Editing a helical minibinder against Salmonella YfjF

The starting design is an 83-residue minibinder with three helices, modelled against the UPF0125 protein YfjF of Salmonella typhimurium. Its second helix lies across strands and loops of the target and supplies most of the interface. All structures and binding effects described here are computed predictions, with no experimental measurement behind them.

Target sequence: MPDKLVVEVAYALPEKQYLQRVTLEEGATVEEAIRASGLLELRTDIDLAKNKVGIYSRPVKLTDTVQDGDRVEIYRPLIADPKALRRQRAEKSAGR

Starting binder sequence: SEAVRREIEDLIADFNRRYDATKAKIARGEDDIDDELEELNIIADILLIRAMDLPGPEDEELKQRIRDVMEAWYGLLAAELLQ

This is the structural model for those sequences.
Amino acid sequence: MPDKLVVEVAYALPEKQYLQRVTLEEGATVEEAIRASGLLELRTDIDLAKNKVGIYSRPVKLTDTVQDGDRVEIYRPLIADPKALRRQRAEKSAGR
Amino acid sequence: SEAVRREIEDLIADFNRRYDATKAKIARGEDDIDDELEELNIIADILLIRAMDLPGPEDEELKQRIRDVMEAWYGLLAAELLQ
């Protein structure tokens, strides 16, 4: 295995897509890959406390390690919290 | 590549199946669809990411199908969150 890993970090909006390549040390985490990518500086709408992440469609944790050739994917949260909105609408109807 | 195109076609088919199933649950008045909505959202994001691997204008029909998925998805979200 190489001493360094090359991974991609992807974030896509309908109107604009980002794909960044980063070189990391072996043992690097998903969070380290995202931070090294510069995407957090480019997109203030990315919040690692809120955005779910994956590697090639598999959900992962920020603390999971990456492998050479991985593509880390940052997913957008739903525009609104549908459970909270549905609960709010149900409470409004019931409590009139 | 052909592998990427196949993957995108499979994701579109999976989205459409889940979309139809989710709409059917909604039509029956079922409101426990958070998992379905979350899954649709993830597939939609993956499709946008995979579209970056489509190299040129010969893939425009497939790119349009991805845009159609996005329009359907955002339409469903608007209907469920704004009503």

Along helix 2, binder Asn41 and Asp45 hydrogen bond to the backbone of target Arg76, and binder Leu48 rests on target Ala12, Leu13 and Pro14. Toward the ends of this helix, binder Asp34, Glu38, Arg50 and Asp53 form salt bridges with target Arg86, Lys52, Glu73 and Arg71, respectively. From helix 3, binder Trp73, Tyr74 and Leu81 meet target prolines and leucines. Each variant is made from the best design so far, called the incumbent, and compared with it.

1. Binder Leu37, which lies against target Pro82 from helix 2, is changed to Phe. The variant ranks about the same, so the starting design remains the incumbent. The ring only grazes target Leu78 and Pro82, suggesting that its extra bulk adds little useful packing.

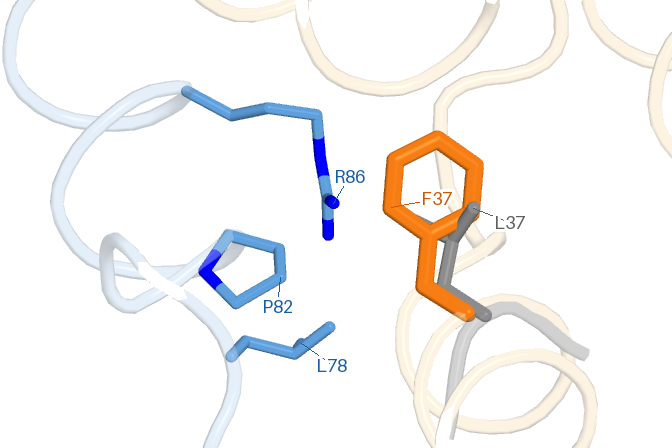
Leu37 to Phe, with the old side chain in gray, the new one in orange, and target Leu78, Pro82 and Arg86 in blue. Dashes in these pictures mark polar contacts in a single prediction; some don't hold up in repeat predictions, and the text doesn't count them.

2. The edit Asp53 to Pro replaces the helix 2 carboxylate that pairs with target Arg71. This variant is a poorer predicted binder and is set aside. It cannot be placed reliably on the target. Losing the charge pair is a plausible cause, and proline, which lacks a backbone amide hydrogen, may also disturb the helix.

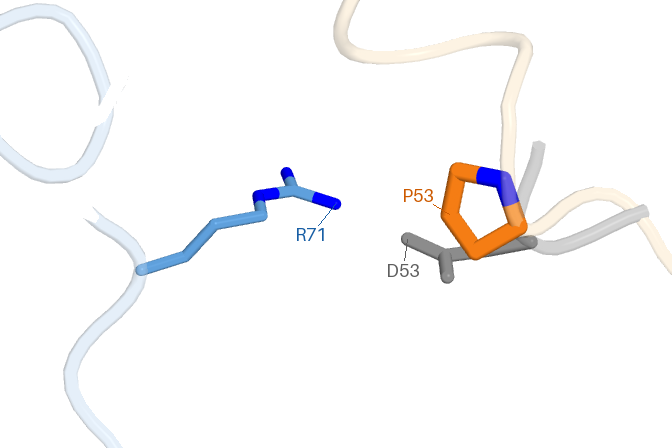
Asp53 to Pro, beside target Arg71.

3. In binder helix 1, Asp14 makes no lasting contact with the target and is changed to Asn. The ranking is essentially unchanged, and Asp stays. Asn finds no steady partner either, so the charge at this position seems to matter little.

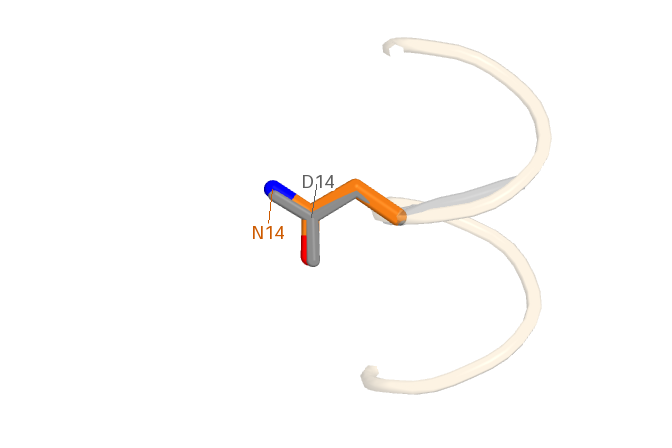
Asp14 to Asn, with the old binder laid onto the new pose and no target residue near enough to draw.

4. Leu81 to Phe alters a helix 3 residue that rests on target Pro82 and Leu85. The modelled interface improves, and the variant becomes the incumbent. Phe keeps the same partners, although the salt bridge from binder Asp34 to target Arg86 is lost. A broad aromatic ring may cover this nonpolar face of the target's helix more fully than leucine does.

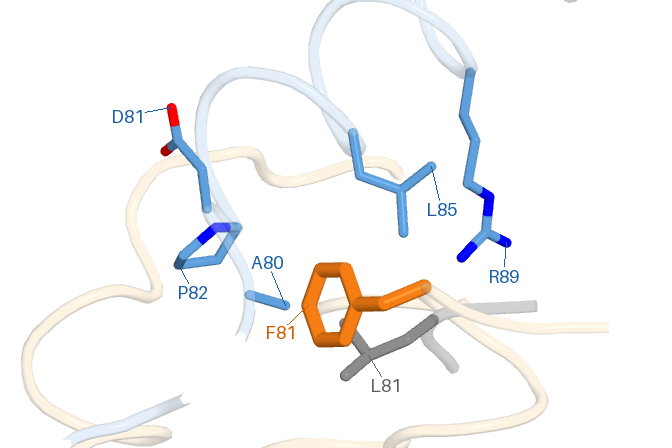
Leu81 to Phe, among target Ala80, Asp81, Pro82, Leu85 and Arg89.

5. Binder Leu48, seated on target Ala12, Leu13 and Pro14, is changed to Ser. The variant ranks worse and is dropped. No dependable binding arrangement emerges, so its contacts cannot be read. A small polar side chain is probably a poor substitute for leucine on such a hydrophobic patch.

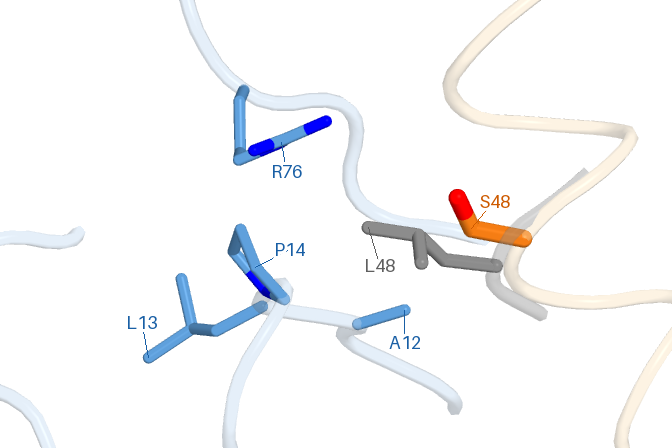
Leu48 to Ser, with target Ala12, Leu13, Pro14 and Arg76.

6. Glu7 to Leu changes a helix 1 residue that only brushes target Ser57. The result is a poorer predicted binder, and Glu is retained. The variant's position on the target is uncertain. The acidic group may suit this polar edge of the site, but so faint an original contact does not explain the result.

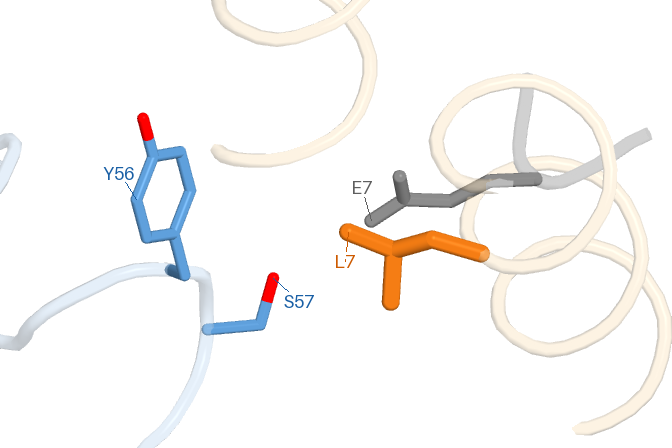
Glu7 to Leu, near target Tyr56 and Ser57.

7. Leu48 to Phe puts a ring at the binder position that covers target Ala12, Leu13 and Pro14. It ranks worse than the incumbent, which keeps Leu, and the modelling settles on no trustworthy complex. Since both Ser and Phe fall short, the patch appears to need a particular size and shape as well as nonpolar character.

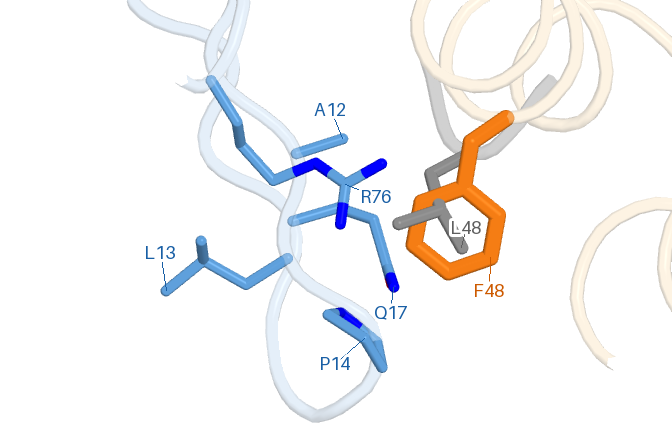
Leu48 to Phe, with target Ala12, Leu13, Pro14, Gln17 and Arg76.

8. Binder Ile46 in helix 2 touches target Ser57 and Tyr75 and is changed to His. The modelled interface holds about level, and the edit is not carried forward. His keeps those contacts and hydrogen bonds to target Tyr75. Binder Asp34 also regains its bridge to target Arg86, and binder Asn41 adds hydrogen bonding to target Arg76. New polar contacts need not bring a net gain, perhaps because the groups involved must give up bonds to water.

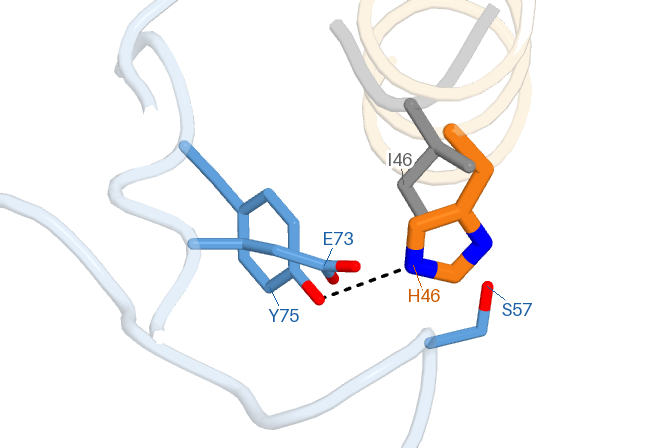
Ile46 to His, beside target Ser57, Glu73 and Tyr75.

9. Ala78 to Glu places a charge at a helix 3 position with no regular target partner. The variant ranks better and takes over as incumbent. Glu78 makes no steady contact either, but elsewhere binder Glu7 hydrogen bonds to target Tyr56, binder Asp34 pairs with target Arg86, and binder Leu77 meets target Ile79. The benefit seems indirect, possibly through a small shift in seating or longer-range attraction to the target's basic residues.

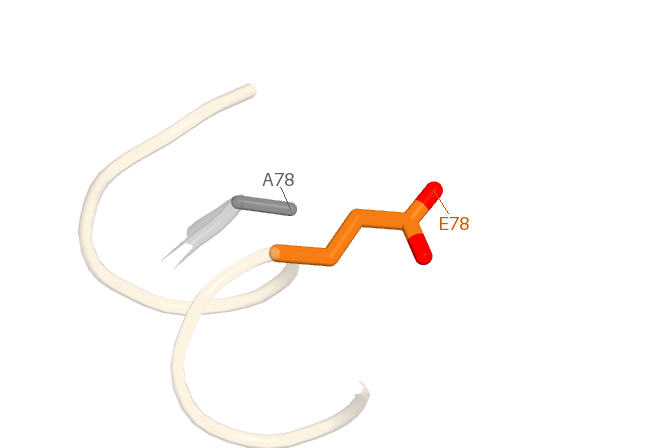
Ala78 to Glu, with no target residue close enough to be shown.

10. Binder Glu7, now hydrogen bonded to target Tyr56, is changed to Arg. The modelled interface deteriorates, so the incumbent stands. Arg bonds to target Ser57 and the backbone of target Tyr56, while binder Glu38 loses its bridge to target Lys52 and binder Leu77 leaves target Ile79. Both Leu and Arg remove the negative charge at position 7, which suggests that the acid helps seat the binder.

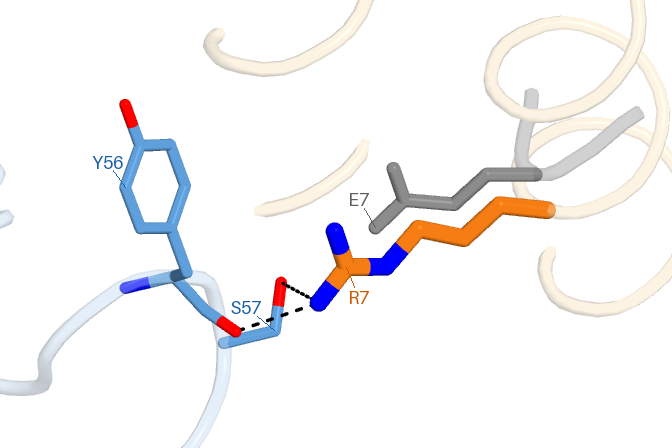
Glu7 to Arg, near target Tyr56 and Ser57.

11. Ile42 to Leu moves the branch point of a helix 2 side chain that leans on target Tyr75. This is a better predicted binder and the new incumbent. Leu still meets the tyrosine. Binder Asp34 gains packing and a salt bridge with target Lys83, and binder Glu38 reaches target Leu78, though binder Leu77 loses target Ile79. Leucine favors helices more than isoleucine does, and its shape may let helix 2 settle more comfortably.

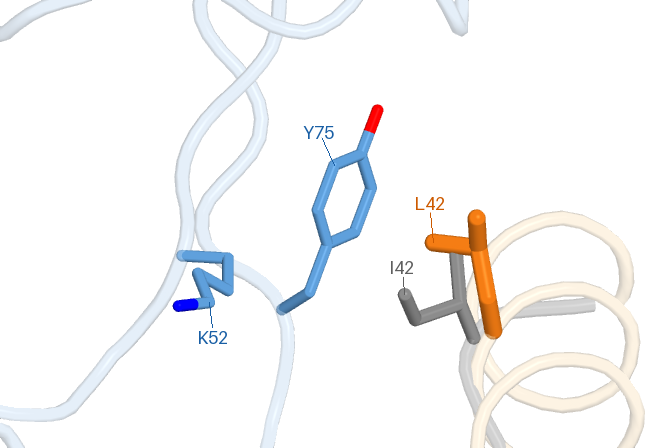
Ile42 to Leu, with target Lys52 and Tyr75.

12. In helix 3, binder Trp73 lies against target Leu78 and is changed to Leu. The variant ranks worse, and Trp is kept. Leu no longer covers target Leu78 and only skims target Arg76, which loses its hydrogen bond with binder Tyr74 and gains one with binder Asn41. The large indole probably spans a gap that leucine cannot.

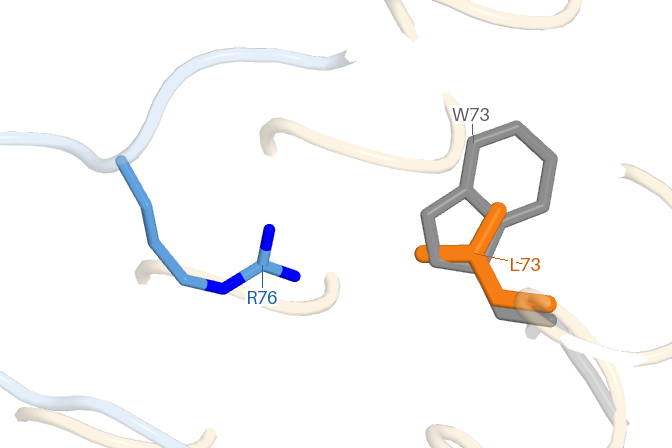
Trp73 to Leu near target Arg76, with the old binder laid onto the new pose.

13. Leu42 to Val shortens the binder side chain in contact with target Tyr75. The modelled interface deteriorates sharply, and the edit is discarded. Val has no steady hold on the target, and binder Ile46 also loses target Tyr75, although binder Asp34 gains contact with target Pro82. Ile and Leu both reach the tyrosine from position 42, so adequate length appears to be the first requirement, with branching a refinement.

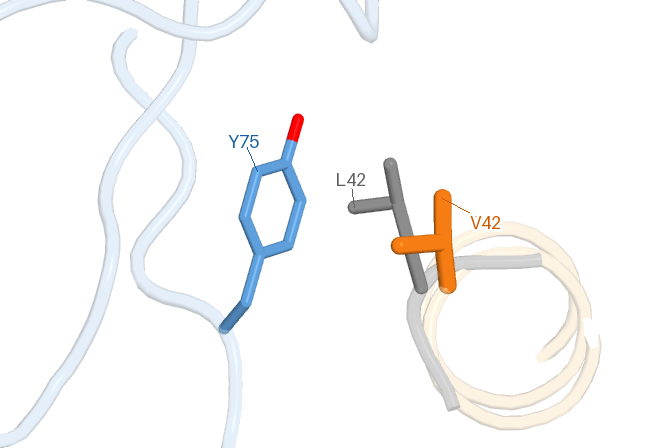
Leu42 to Val, beside target Tyr75.

14. Binder Asp53, the salt bridge partner of target Arg71, is changed to Ile. A poorer predicted binder results, leaving the incumbent in place. Ile makes only glancing contact with target Leu19 and Arg71. Binder Met52 gains target Leu19, but binder Phe81 loses target Leu85, and binder Arg50 now sits close to the like charge of target Arg71. Together with the Pro variant, this suggests that the carboxylate matters, perhaps partly by offsetting repulsion between the arginines.

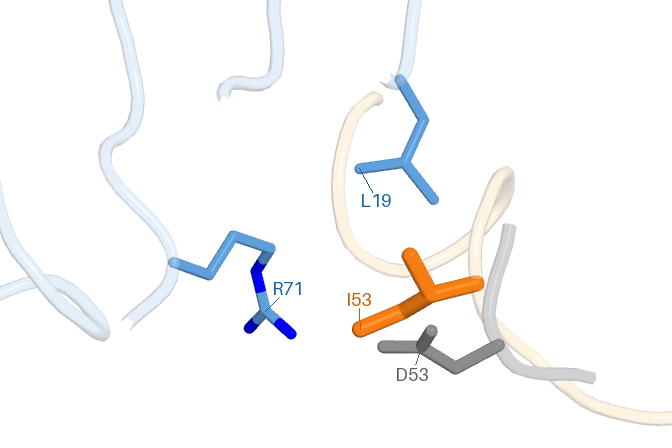
Asp53 to Ile, with target Leu19 and Arg71.

15. Asn41 to Ser edits the helix 2 residue that bonds to the backbone of target Arg76 and rests against target Leu78. The variant ranks worse and is not kept. Ser scarcely reaches either partner, though binder Ile49 picks up target Ala10. Serine can form hydrogen bonds, but it is probably too short to do the amide's job here.

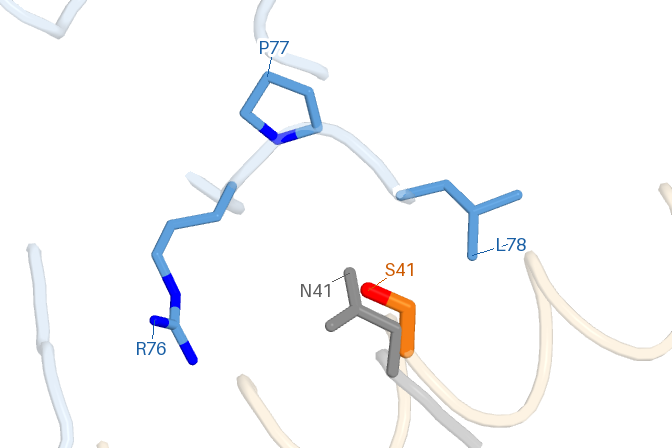
Asn41 to Ser, alongside target Arg76, Pro77 and Leu78.

16. Leu82, in the binder's C-terminal loop, lightly touches target Ile79 and is changed to Gly. The modelled interface improves, making this the incumbent. Gly has no stable contact, but its neighbors Phe81 and Gln83 now meet target Ala80 and Ile79, respectively. Binder Asp34 trades target Lys83 for target Pro82, and the backbone of binder Glu80 loses its bond to target Arg89. Glycine's small size and flexibility may let the end of the chain lie closer to the target.

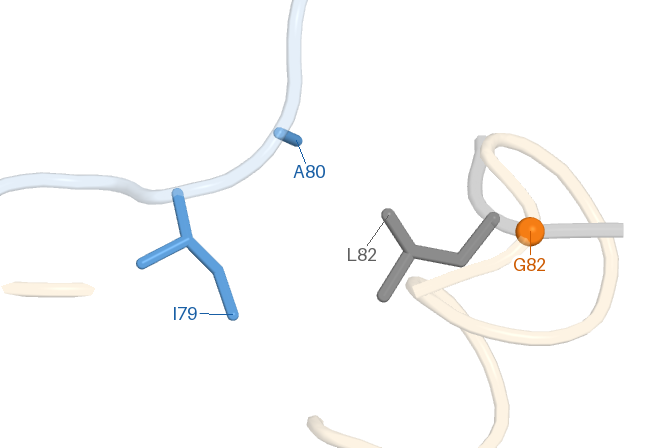
Leu82 to Gly, near target Ile79 and Ala80.

17. Met70 to Asn introduces an amide at a helix 3 position that has no consistent target contact. The variant is a better predicted binder and replaces the incumbent. Asn hydrogen bonds to target Arg76, and the binder's other contacts with that arginine rearrange: Asn41 gains a hydrogen bond, Tyr74 switches from hydrogen bonding to packing, and Asp45 loses its salt bridge. Binder Gln83 also loses contact with target Ala80. The likely gain is a better fitted polar setting for the arginine.

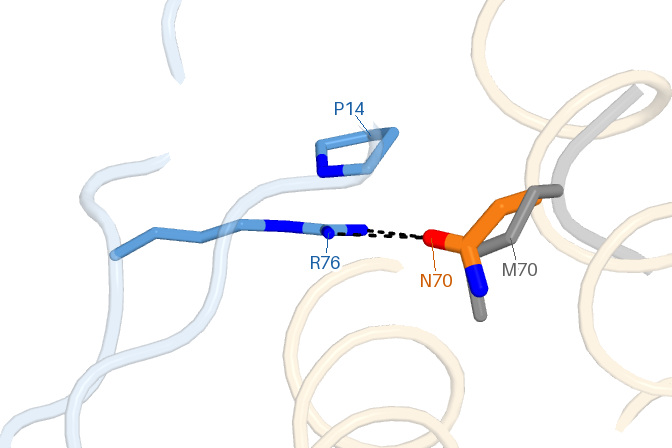
Met70 to Asn, with target Pro14 and Arg76.

18. Binder Ala44 in helix 2, in marginal contact with target Arg76, is changed to Leu. The variant ranks far worse, so Ala stays. Leu presses against the arginine, which loses its contacts with binder Asn70 and Tyr74, and that tyrosine also leaves target Pro14. Binder Glu38, Asn41 and Asp45 gain contacts with target Lys52, Arg76 and Tyr75, respectively, but these do not compensate. The added bulk seems to crowd the arginine out of its previous setting.

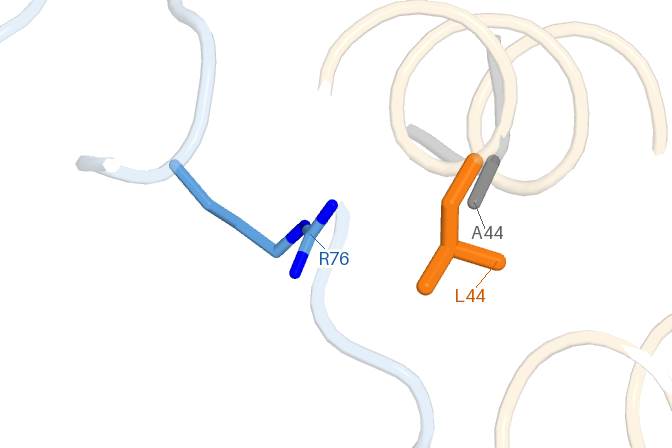
Ala44 to Leu, beside target Arg76.

19. Arg50 to Leu replaces a helix 2 side chain that lies on target Tyr56, hydrogen bonds to target Ser57 and pairs with target Glu73. The variant is a much poorer predicted binder and is rejected. Leu keeps none of these contacts. Binder Glu38 and Asp45 regain bridges to target Lys52 and Arg76, and binder Asp45 meets target Tyr75, while binder Asn41 loses a bond to target Arg76. Arginine's combination of reach, charge and hydrogen bonding is probably what suits this site.

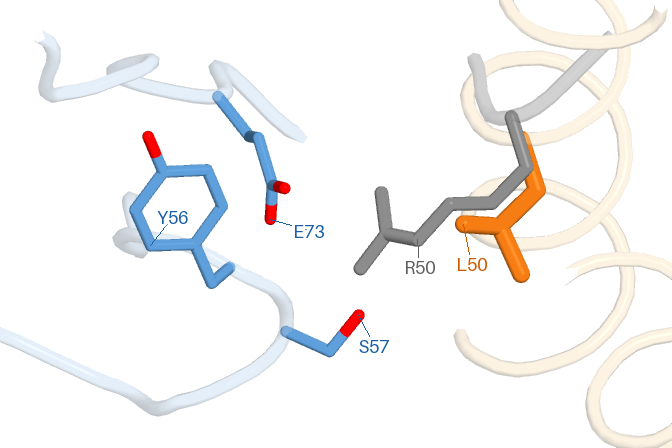
Arg50 to Leu, with target Tyr56, Ser57 and Glu73.

The best design overall is variant 17, which carries Ile42 to Leu, Met70 to Asn, Ala78 to Glu, Leu81 to Phe and Leu82 to Gly. It ranks far better than the starting design, and its interface is predicted with confidence.

Final binder sequence: SEAVRREIEDLIADFNRRYDATKAKIARGEDDIDDELEELNLIADILLIRAMDLPGPEDEELKQRIRDVNEAWYGLLEAEFGQ

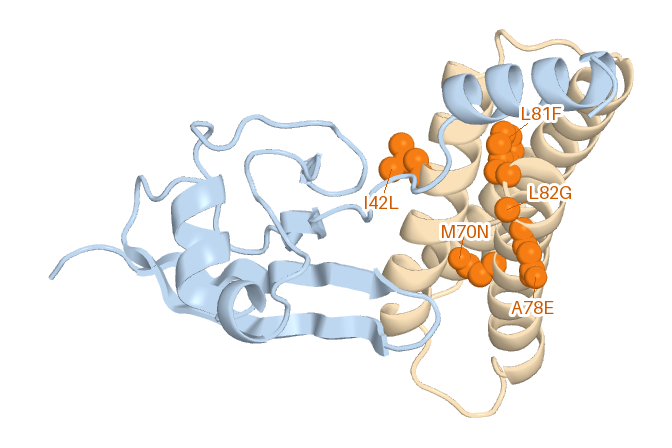
The whole final complex, with the target in pale blue, the binder in pale orange and the side chains that differ from the start as orange spheres.

Against YfjF, the predictions favor a helix that follows the target loop from Tyr75 to Leu78, supported by a neighboring helix. Target Arg76 is central. Binder Asn41 and Asp45 hold its backbone, an amide at binder position 70 bonds to it, and binder Tyr74 lies against it, while a small residue at binder position 44 appears to leave it room.

The favored nonpolar contacts depend on shape. They place Leu at binder position 42 for target Tyr75, Leu at 48 for the target patch from Ala12 to Pro14, Trp at 73 for target Leu78, and Phe at 81 for target Ala80 and Leu85. On the polar side, the predictions favor binder Arg50 opposite target Glu73, binder Asp53 opposite target Arg71, and binder Glu7 near target Tyr56. Binder Glu78 and Gly82 seem to help indirectly.

The binder changes that the predictions argue against are shortening the side chains at 41, 42 or 73, adding bulk at 44, exchanging Leu48 for a small polar or aromatic residue, and removing the charges at 7, 50 or 53.